# Side-chain changes in a nanobody against a DUF4286 protein

The target was a DUF4286 domain-containing protein from Cytophagales.

Target sequence: MILYNVTSSIEPEIADEWLVFMRETHMPEVMATGFFIRSQLCRLLDEEEGGITYAAQYYCTSLEQLEEYQRVCAPGLRTDLEIRFPGQYVSFRTVLEVVE

Starting nanobody (VHH), numbered sequentially along the chain: QVQLQESGGGLVQPGGSLRLSCAASGFRFSIYAMSWVRQAPGEGREWVSGIRVPGNSTDYADSVKGRFTIARDNVKNTLYLLMDSLKSDDTAVYYCAKPNGGDIYVTSDTDASWGQGTQVTVSS

Computed backbone of the complex, before any changes:
Amino acid sequence: MILYNVTSSIEPEIADEWLVFMRETHMPEVMATGFFIRSQLCRLLDEEEGGITYAAQYYCTSLEQLEEYQRVCAPGLRTDLEIRFPGQYVSFRTVLEVVE
Amino acid sequence: QVQLQESGGGLVQPGGSLRLSCAASGFRFSIYAMSWVRQAPGEGREWVSGIRVPGNSTDYADSVKGRFTIARDNVKNTLYLLMDSLKSDDTAVYYCAKPNGGDIYVTSDTDASWGQGTQVTVSS
């Protein structure tokens, strides 16, 4: 099981709007592609200095499926998010294997 | 509202071929993964095949690998199942399914939106 983890640091002014868009639009569209079997959205609790951080987490069955998603689907979905919130967040991505 | 309409079923001899179609409407077909699921008389639903967006990534149940091909036409909003080398064990009602979540391996009524089904009968 592969965990695709997208951590985003969000400007506080737009964080509520970001959360709604993630839950109602962006994450459902990621799931609709069929590459992931489960998803969850987590908030970072140990925050310093005014930042608001969320981790969008997606589970898939192989690295090969994740690599295909990143090749054919992810660029458009990332662009849609950037168009909606231009310059108002930063993201970094980690790929994890679930060992237990 | 989601509408899925299967066609192309029928009676065929063992070793024969059929092409099933599923016309989709009421949603943006081109951005959703889709599945085929079948149900033989007196049995539960069996997942057959699934296809992801935009159409290059597919998977098959072991019982149909190498014999069945799933395909989609995102312009015509149509899902296909090309069935070759049919066996009596392939006799079932075949359903087109739009998964509710992201999981293409749907089998229960609540996991997806379903079509009415098309009967495939393989008999000698």
């Amino acid at each position: 099981m592969i965990l695709y983890n997208v951590t985003s640091s969000i400007e506080p002014e737009i964080a509520d709007e970001w959360l709604v868009f993630m839950r109602e639009t962006h994450m459902p569209e990621v799931m609709a592609t069929g590459f992931f079997i489960r998803s969850q959205l987590c908030r970072l609790l140990d925050e310093e200095e005014g930042g608001i951080t969320y981790a969008a987490q997606y589970y898939c069955t192989s690295l090969e499926q994740l690599e295909e998603y990143q090749r054919v689907c992810a660029p458009g979905l990332r662009t849609d998010l950037e168009i909606r919130f231009p310059g108002q967040y930063v993201s970094f991505r980690t790929v994890l294997e679930v060992v237990e | 509202q989601v509408q899925l309409q299967e066609s192309g079923g029928g009676l065929v001899q063992p070793g024969g071929s059929l092409r099933l179609s599923c016309a989709a409407s009421g949603f943006r077909f081109s951005i959703y993964a889709m599945s085929w699921v079948r149900q033989a008389p007196g049995e539960g639903r069996e997942w057959v095949s699934g296809i992801r967006v935009p159409g290059n990534s597919t998977d098959y149940a072991d019982s149909v690998k190498g014999r069945f091909t799933i395909a989609r036409d995102n312009v015509k909003n149509t899902l296909y199942l090309l069935m070759d080398s049919l066996k009596s064990d392939d006799t079932a009602v075949y359903y087109c399914a739009k998964p509710n979540g992201g999981d293409i391996y749907v089998t229960s009524d609540t996991d997806a939106s379903w079509g009415q089904g098309t009967q495939v009968t393989v008999s000698s």

All structures and effects reported here came from computer prediction, not measurement.

## 1. Mutant Y32F

With the change Y32F, predicted binding was essentially unaffected. The binder's Tyr32, in CDR1, rested against target Ala32, and phenylalanine did the same. The two side chains differ only by a hydroxyl group, so that group seemed to contribute little in this pose. The starting design remained the parent sequence, the best so far and the basis for the next mutant.

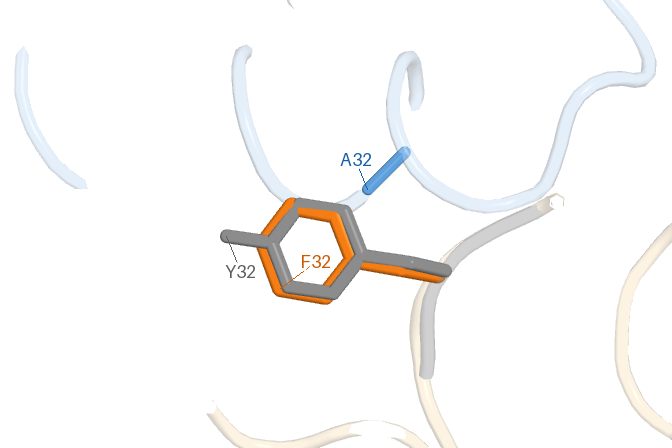
Y32F beside target Ala32, with the old side chain in gray, the new one in orange and the target in blue. Only one of the repeated predictions is pictured each time, with dashes for its possible hydrogen bonds; the text follows the consensus of the predictions, so the two can differ.

## 2. Mutant A33Y and N100V

The mutant carrying A33Y and N100V was set against the parent sequence, and its predicted binding was far superior. In CDR1, Tyr33 kept alanine's backbone-to-backbone hydrogen bond with target Ala32 and added packing against target Gly34. Glycine leaves its backbone exposed, a good resting place for a flat ring. In CDR3, Asn100 had made no lasting contact, whereas Val100 grazed target Pro28 and Ala32.

The binder also shifted. Its Arg28 gained contact with target Gly76 and a salt bridge to target Asp80, and its Ile31 reached target Cys73. In exchange, its Arg52 lost a hydrogen bond to target Gln65, and its Val53 lost a backbone hydrogen bond and packing with target Thr33. The gain may have reflected this whole rearrangement, and neither change could be credited alone. Both were carried forward.

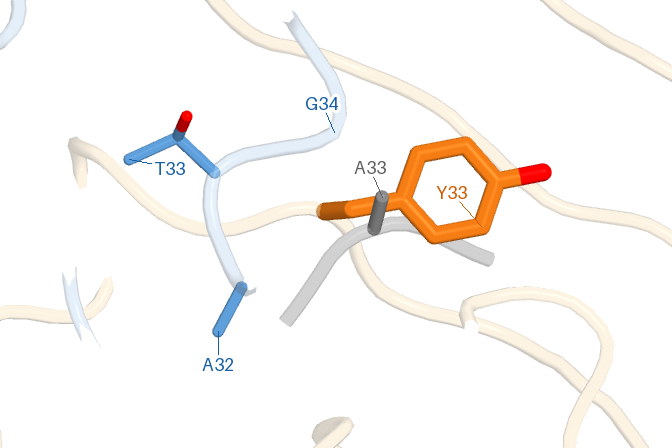
A33Y with target Ala32, Thr33 and Gly34.

## 3. Mutant P99K and V100I

In models of the complex, the mutant with P99K and V100I bound far less favorably than the parent sequence. In CDR3, Pro99 had sat against target Ala32, while Val100 had brushed target Pro28 and Ala32. The mutant could not be placed reliably, so its contacts were unknown. Replacing a rigid proline with a flexible, charged lysine may have unsettled the loop, though the larger isoleucine could also have contributed. Neither change was kept.

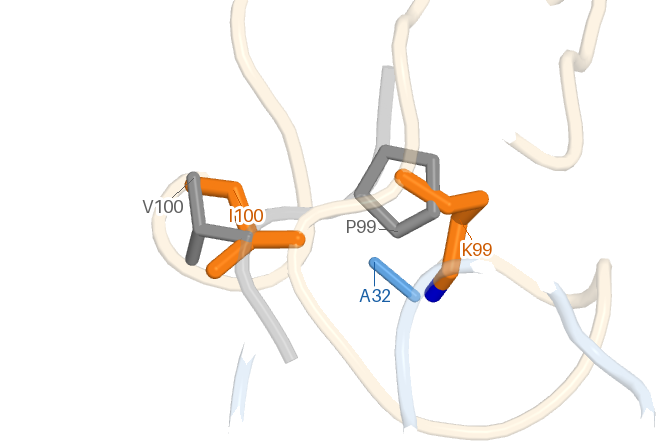
P99K and V100I, overlaid on the parent's pose, with target Ala32.

## 4. Mutant Y32G

Predicted binding after Y32G was far worse than that of the parent sequence. In the shifted pose, the binder's Tyr32 had hydrogen-bonded to target Glu29 and lain across target Glu29, Ala32 and Thr33. With glycine, no dependable complex emerged. Removing the side chain probably left this stretch of helix uncovered and made CDR1 more flexible. The change was discarded.

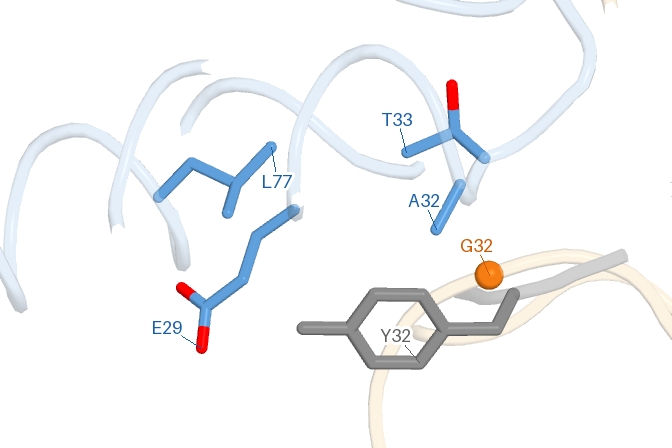
Y32G with target Glu29, Ala32, Thr33 and Leu77.

## 5. Mutant Y32F

Engineered into the parent sequence, which now carried A33Y and N100V, the Y32F change tightened predicted binding. The binder's Phe32 still lay against target Glu29 and Ala32, but gave up tyrosine's hydrogen bond to Glu29 and its contact with Thr33.

The contacts alone did not explain the gain. Possibly the hydrogen bond had not repaid the cost of stripping water from the hydroxyl and its charged partner. The same change had been neutral in the starting design, so its value depended on the surrounding sequence. Y32F joined the parent sequence.

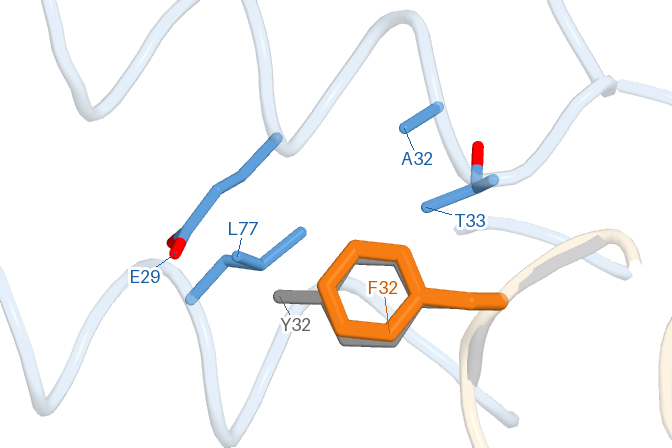
Y32F with target Glu29, Ala32, Thr33 and Leu77.

## 6. Mutant F32V

With F32V, predicted binding suffered greatly. Where the binder's Phe32 had pressed against target Glu29 and Ala32, valine only skimmed target Ala32 and Thr33. Valine is hydrophobic too, but short and branched, which suggested that the site needed the reach and broad face of a ring. Phenylalanine was retained.

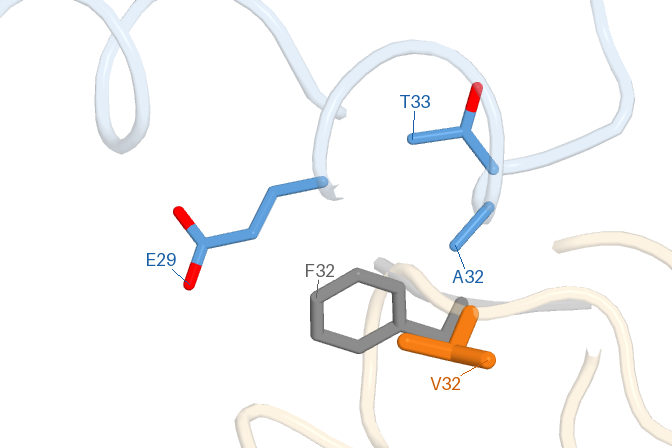
F32V with target Glu29, Ala32 and Thr33.

## 7. Mutant R28Q and F32H

When the mutant with R28Q and F32H was compared with the parent sequence, its computed binding was far inferior. In CDR1, Arg28 had lain against target Gly76, hydrogen-bonded to that residue's backbone and formed a salt bridge with target Asp80. The binder's Phe32 had covered target Glu29 and Ala32.

The mutant's position on the target was uncertain. Glutamine is shorter than arginine and uncharged, and histidine is smaller and more polar than phenylalanine, so either could have been responsible. Both were dropped.

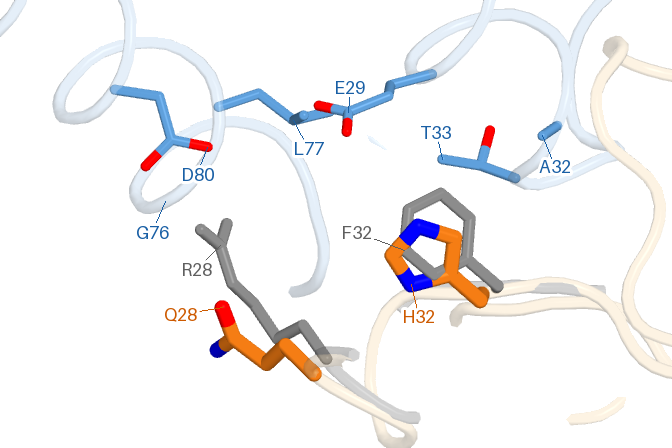
R28Q and F32H, overlaid on the parent's pose, with target Glu29, Ala32, Gly76 and Asp80.

## 8. Mutant F32H and I104L

In the modelled complex, the mutant with F32H and I104L bound far less favorably than the parent sequence. The changes removed the phenyl ring from target Glu29 and Ala32 and reshaped Ile104, a CDR3 residue that had leaned on target Gly34. No trustworthy arrangement was found. Histidine had now appeared in two poor mutants, which cast suspicion on it, but it had not been tested alone. The parent sequence stood.

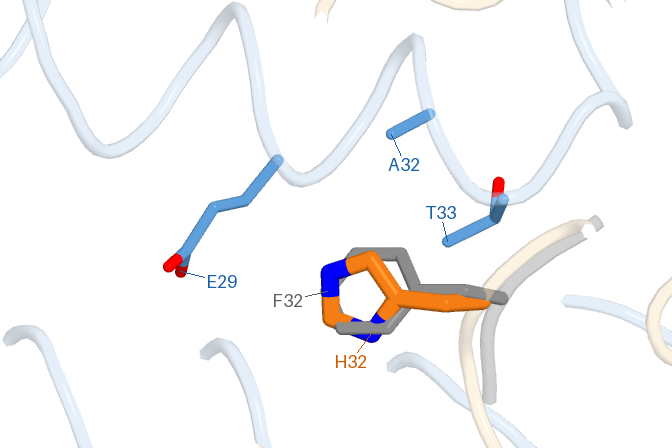
F32H with target Glu29, Ala32 and Thr33.

## 9. Mutant V53E

Binding after V53E was predicted to be worse than that of the parent sequence. In CDR2, Val53 had nestled against target Phe35 and Val72, whereas glutamate made only glancing contact with them. A carboxylate is costly to draw out of water, and this hydrophobic patch probably offered little in return. The binder's Phe32 gained contact with target Thr33, but that did not offset the loss, and valine stayed.

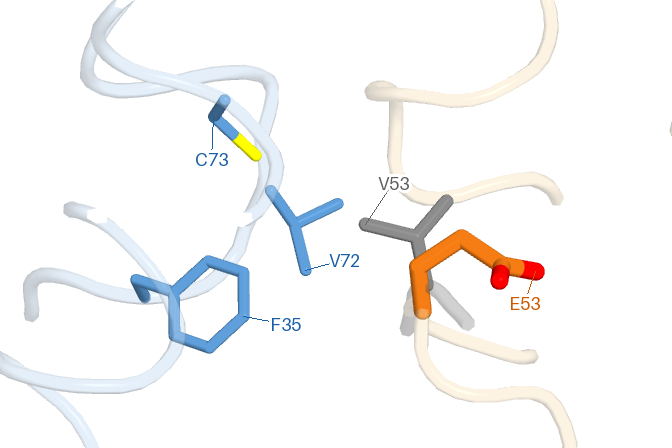
V53E with target Phe35, Val72 and Cys73.

## 10. Mutant I31L and F32E

Introduced together into the parent sequence, I31L and F32E greatly loosened predicted binding. In CDR1, Ile31 had fitted against target Cys73 and Leu77, and Phe32 against target Glu29 and Ala32. The mutant had no well-defined binding position. Glutamate replaced the ring with a negative charge that target Glu29 might repel. Leucine was chemically the milder change, but its share of the loss was unknown. Neither was adopted.

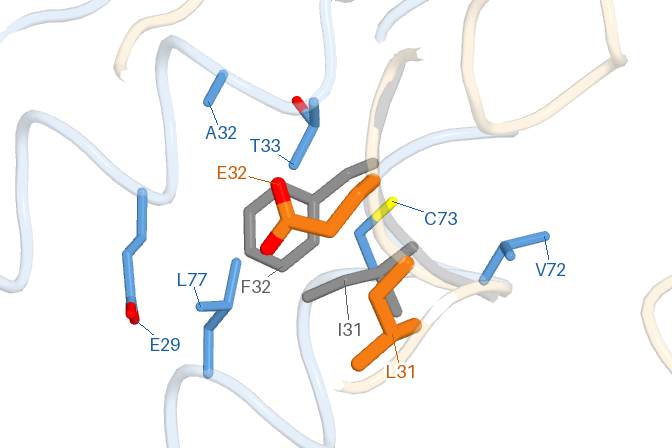
I31L and F32E, overlaid on the parent's pose, with target Glu29, Ala32, Cys73 and Leu77.

## 11. Mutant G102S

In the case of G102S, predicted binding suffered. Gly102, in CDR3, had only just reached target Met31, and serine made fuller contact with it, so lost contact could not account for the result. Glycine may have permitted a loop conformation that serine strained. More contact did not guarantee a better design, and glycine was kept.

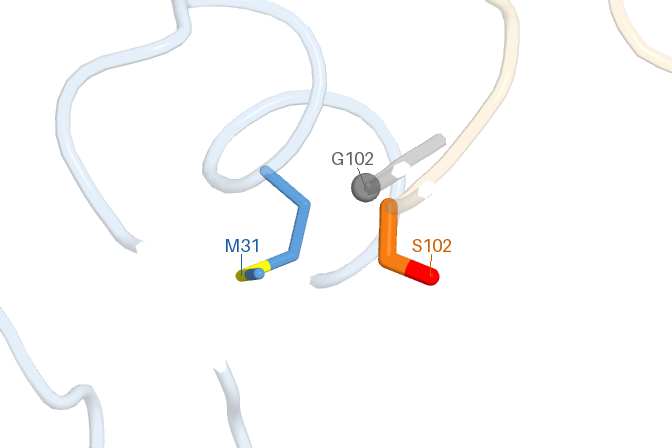
G102S with target Met31.

## 12. Mutant R28Y and G101L

Set against the parent sequence, the mutant with R28Y and G101L was far inferior in predicted binding. The binder's Arg28 had engaged target Gly76 and Asp80, while Gly101 in CDR3 had lightly touched target Pro28, Met31 and Ala32. The new contacts could not be assigned with confidence. Tyrosine cannot replace arginine's positive charge, and leucine may have crowded the target helix. Both changes were rejected.

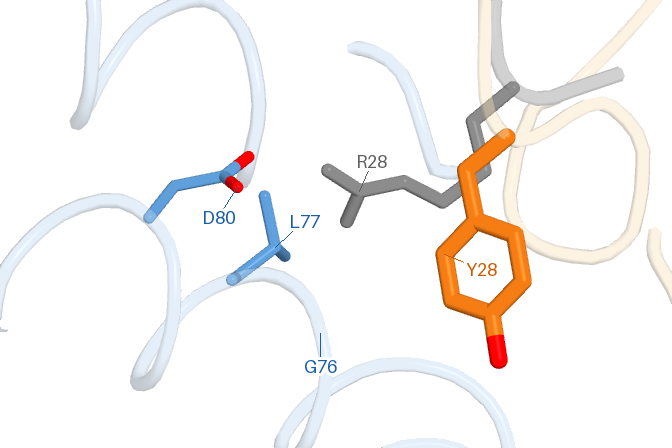
R28Y with target Gly76, Leu77 and Asp80.

## 13. Mutant I31V and G101K

Modelled with the target, the mutant carrying I31V and G101K bound far less favorably than the parent sequence. The binder's Val31, one carbon smaller than isoleucine, kept contact with target Cys73 but lost target Leu77. Its Lys101 brushed target Pro28 and Ala32 and no longer reached Met31. Either the thinner hydrophobic packing or a long, charged side chain beside nonpolar residues might have caused the drop. Neither change was carried forward.

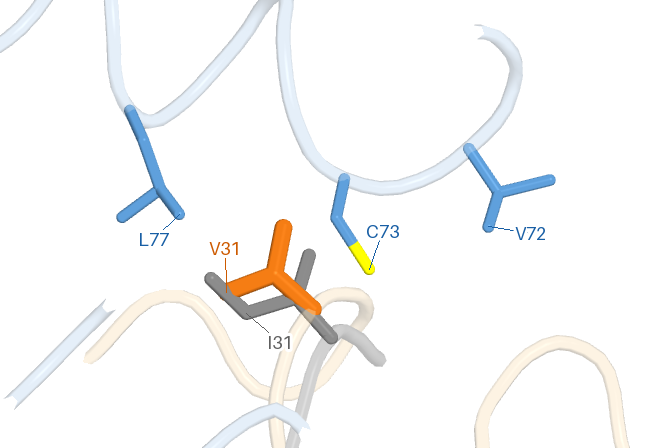
I31V with target Val72, Cys73 and Leu77.

## 14. Mutant R28G

Computed binding after R28G was far worse than that of the parent sequence. Glycine removed the side chain that had lain along target Gly76 and paired with target Asp80, and the binder could no longer be positioned reliably. This single change showed that Arg28 mattered in its own right, probably through those interactions, although added loop flexibility may have played a part. Arginine was retained.

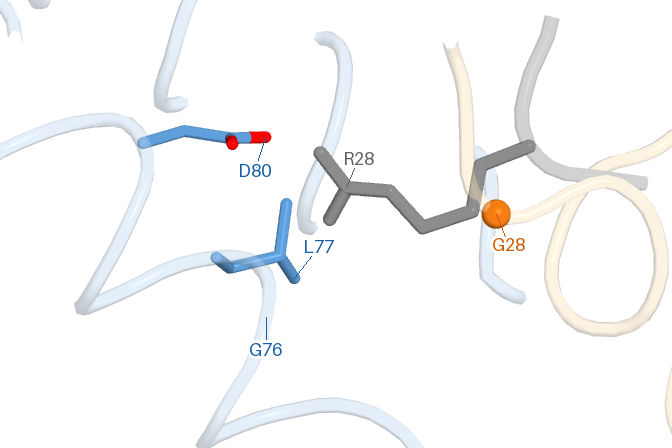
R28G with target Gly76, Leu77 and Asp80.

## 15. Mutant N56L and S57T

Built into the parent sequence, N56L and S57T loosened predicted binding. In CDR2, Asn56 had made marginal contact with target Glu68, which leucine lost. Neither serine nor threonine at binder position 57 touched the target consistently. So small a difference hardly explained the outcome, and an effect on loop shape was possible, since asparagine and serine often suit turns. The pair was set aside.

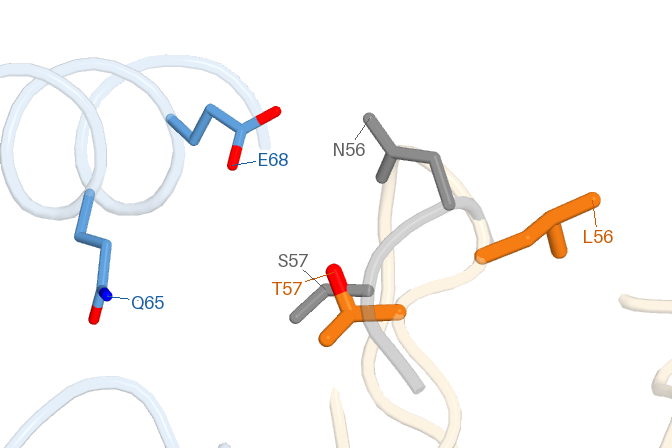
N56L and S57T with target Gln65 and Glu68.

## 16. Mutant R52T

With R52T, predicted binding suffered severely. Arg52, in CDR2, had hydrogen-bonded to the backbone of target Gly34 and stretched across target Gly34 and Phe35. The mutant yielded no convincing complex. Threonine can also donate a hydrogen bond, but it was probably too short to reach this target loop or cover the same surface. The change was not kept.

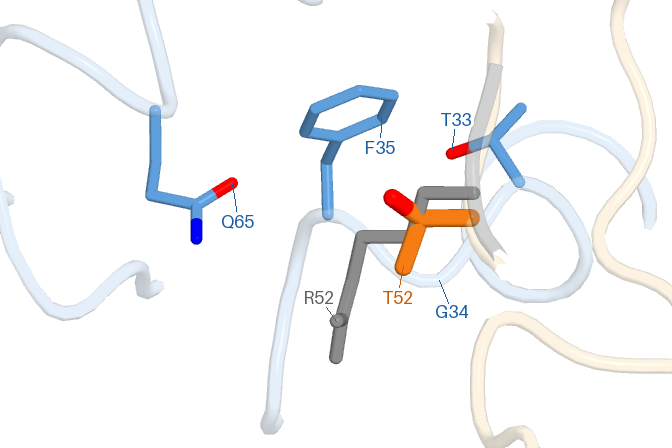
R52T, overlaid on the parent's pose, with target Thr33, Gly34, Phe35 and Gln65.

## 17. Mutant R28L

The R28L mutant was weighed against the parent sequence, and its predicted binding was far inferior. Leucine offered a hydrocarbon surface, but its side chain could reproduce neither the hydrogen bond to target Gly76 nor the salt bridge to target Asp80. As with glycine, the binder's placement became uncertain. Bulk alone therefore seemed no substitute for arginine's length and charged tip, and arginine stayed.

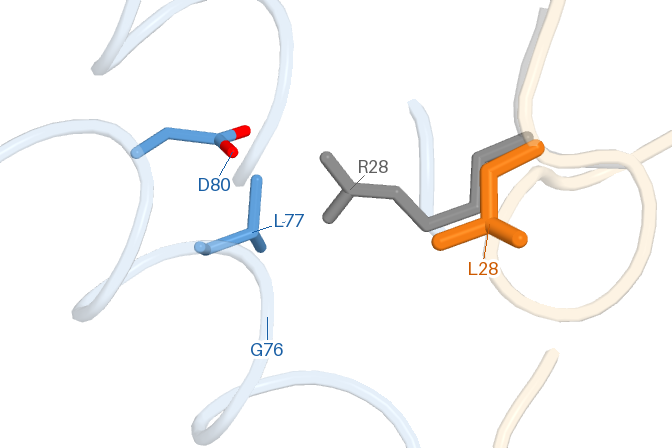
R28L with target Gly76, Leu77 and Asp80.

## 18. Mutant I31V and G101S

In the computed complex, the mutant with I31V and G101S bound about as favorably as the parent sequence. The binder's Val31 again held target Cys73 and lost Leu77. Its Ser101 settled against target Pro28, replacing glycine's faint contacts with Pro28, Met31 and Ala32.

This mutant differed from mutant 13 only at position 101, which implicated lysine in that earlier loss. Valine was either tolerated or compensated for by serine. The parent sequence was left unchanged.

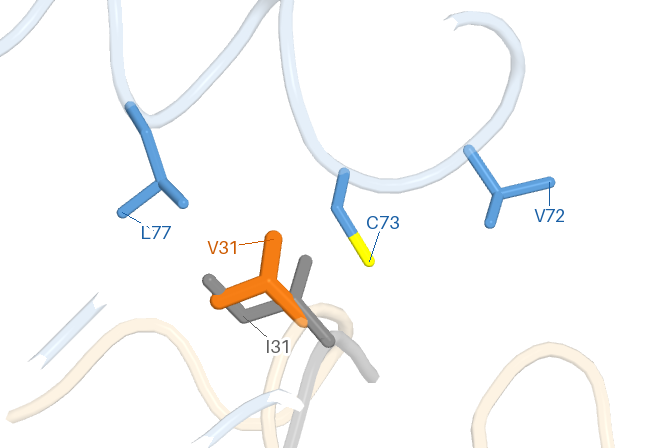
I31V with target Val72, Cys73 and Leu77.

## What the predictions favored

The best design was mutant 5, which carried Y32F, A33Y and N100V. Its interface was modelled with confidence, and it was predicted to bind far better than the starting design.

Final sequence: QVQLQESGGGLVQPGGSLRLSCAASGFRFSIFYMSWVRQAPGEGREWVSGIRVPGNSTDYADSVKGRFTIARDNVKNTLYLLMDSLKSDDTAVYYCAKPVGGDIYVTSDTDASWGQGTQVTVSS

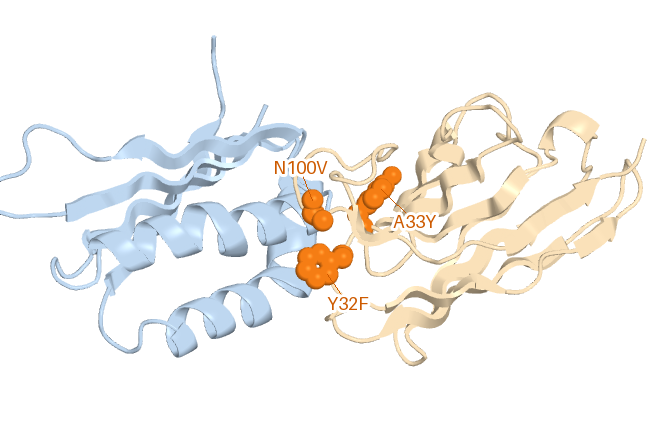
The whole final complex, with the target in pale blue, the binder in pale orange and the side chains that differ from the start as orange spheres.

The predictions favored a CDR1 that bridged two helical stretches of the target. Binder position 28 called for arginine, reaching target Gly76 and Asp80, and position 31 suited a branched hydrophobic residue against target Cys73. Position 32 did best with phenylalanine over target Glu29 and Ala32, with tyrosine next. The binder's Tyr33, backbone-bonded to target Ala32 and covering Gly34, was favored together with its Val100, though their effects were never separated.

In CDR2, the predictions favored the long Arg52 along target Gly34 and Phe35, and the nonpolar Val53 against target Phe35 and Val72. The binder's Pro54, Pro99 and Ile104 added packing but were not tested individually. CDR3 fared best with small residues near target Pro28 and Met31: glycine or possibly serine at 101, and glycine at 102.

The changes to avoid, by these predictions, were replacing the binder's Arg28 or Arg52, removing the six-membered ring at position 32, and placing a charge against nonpolar target surface, as with glutamate at binder position 53 or lysine at 101.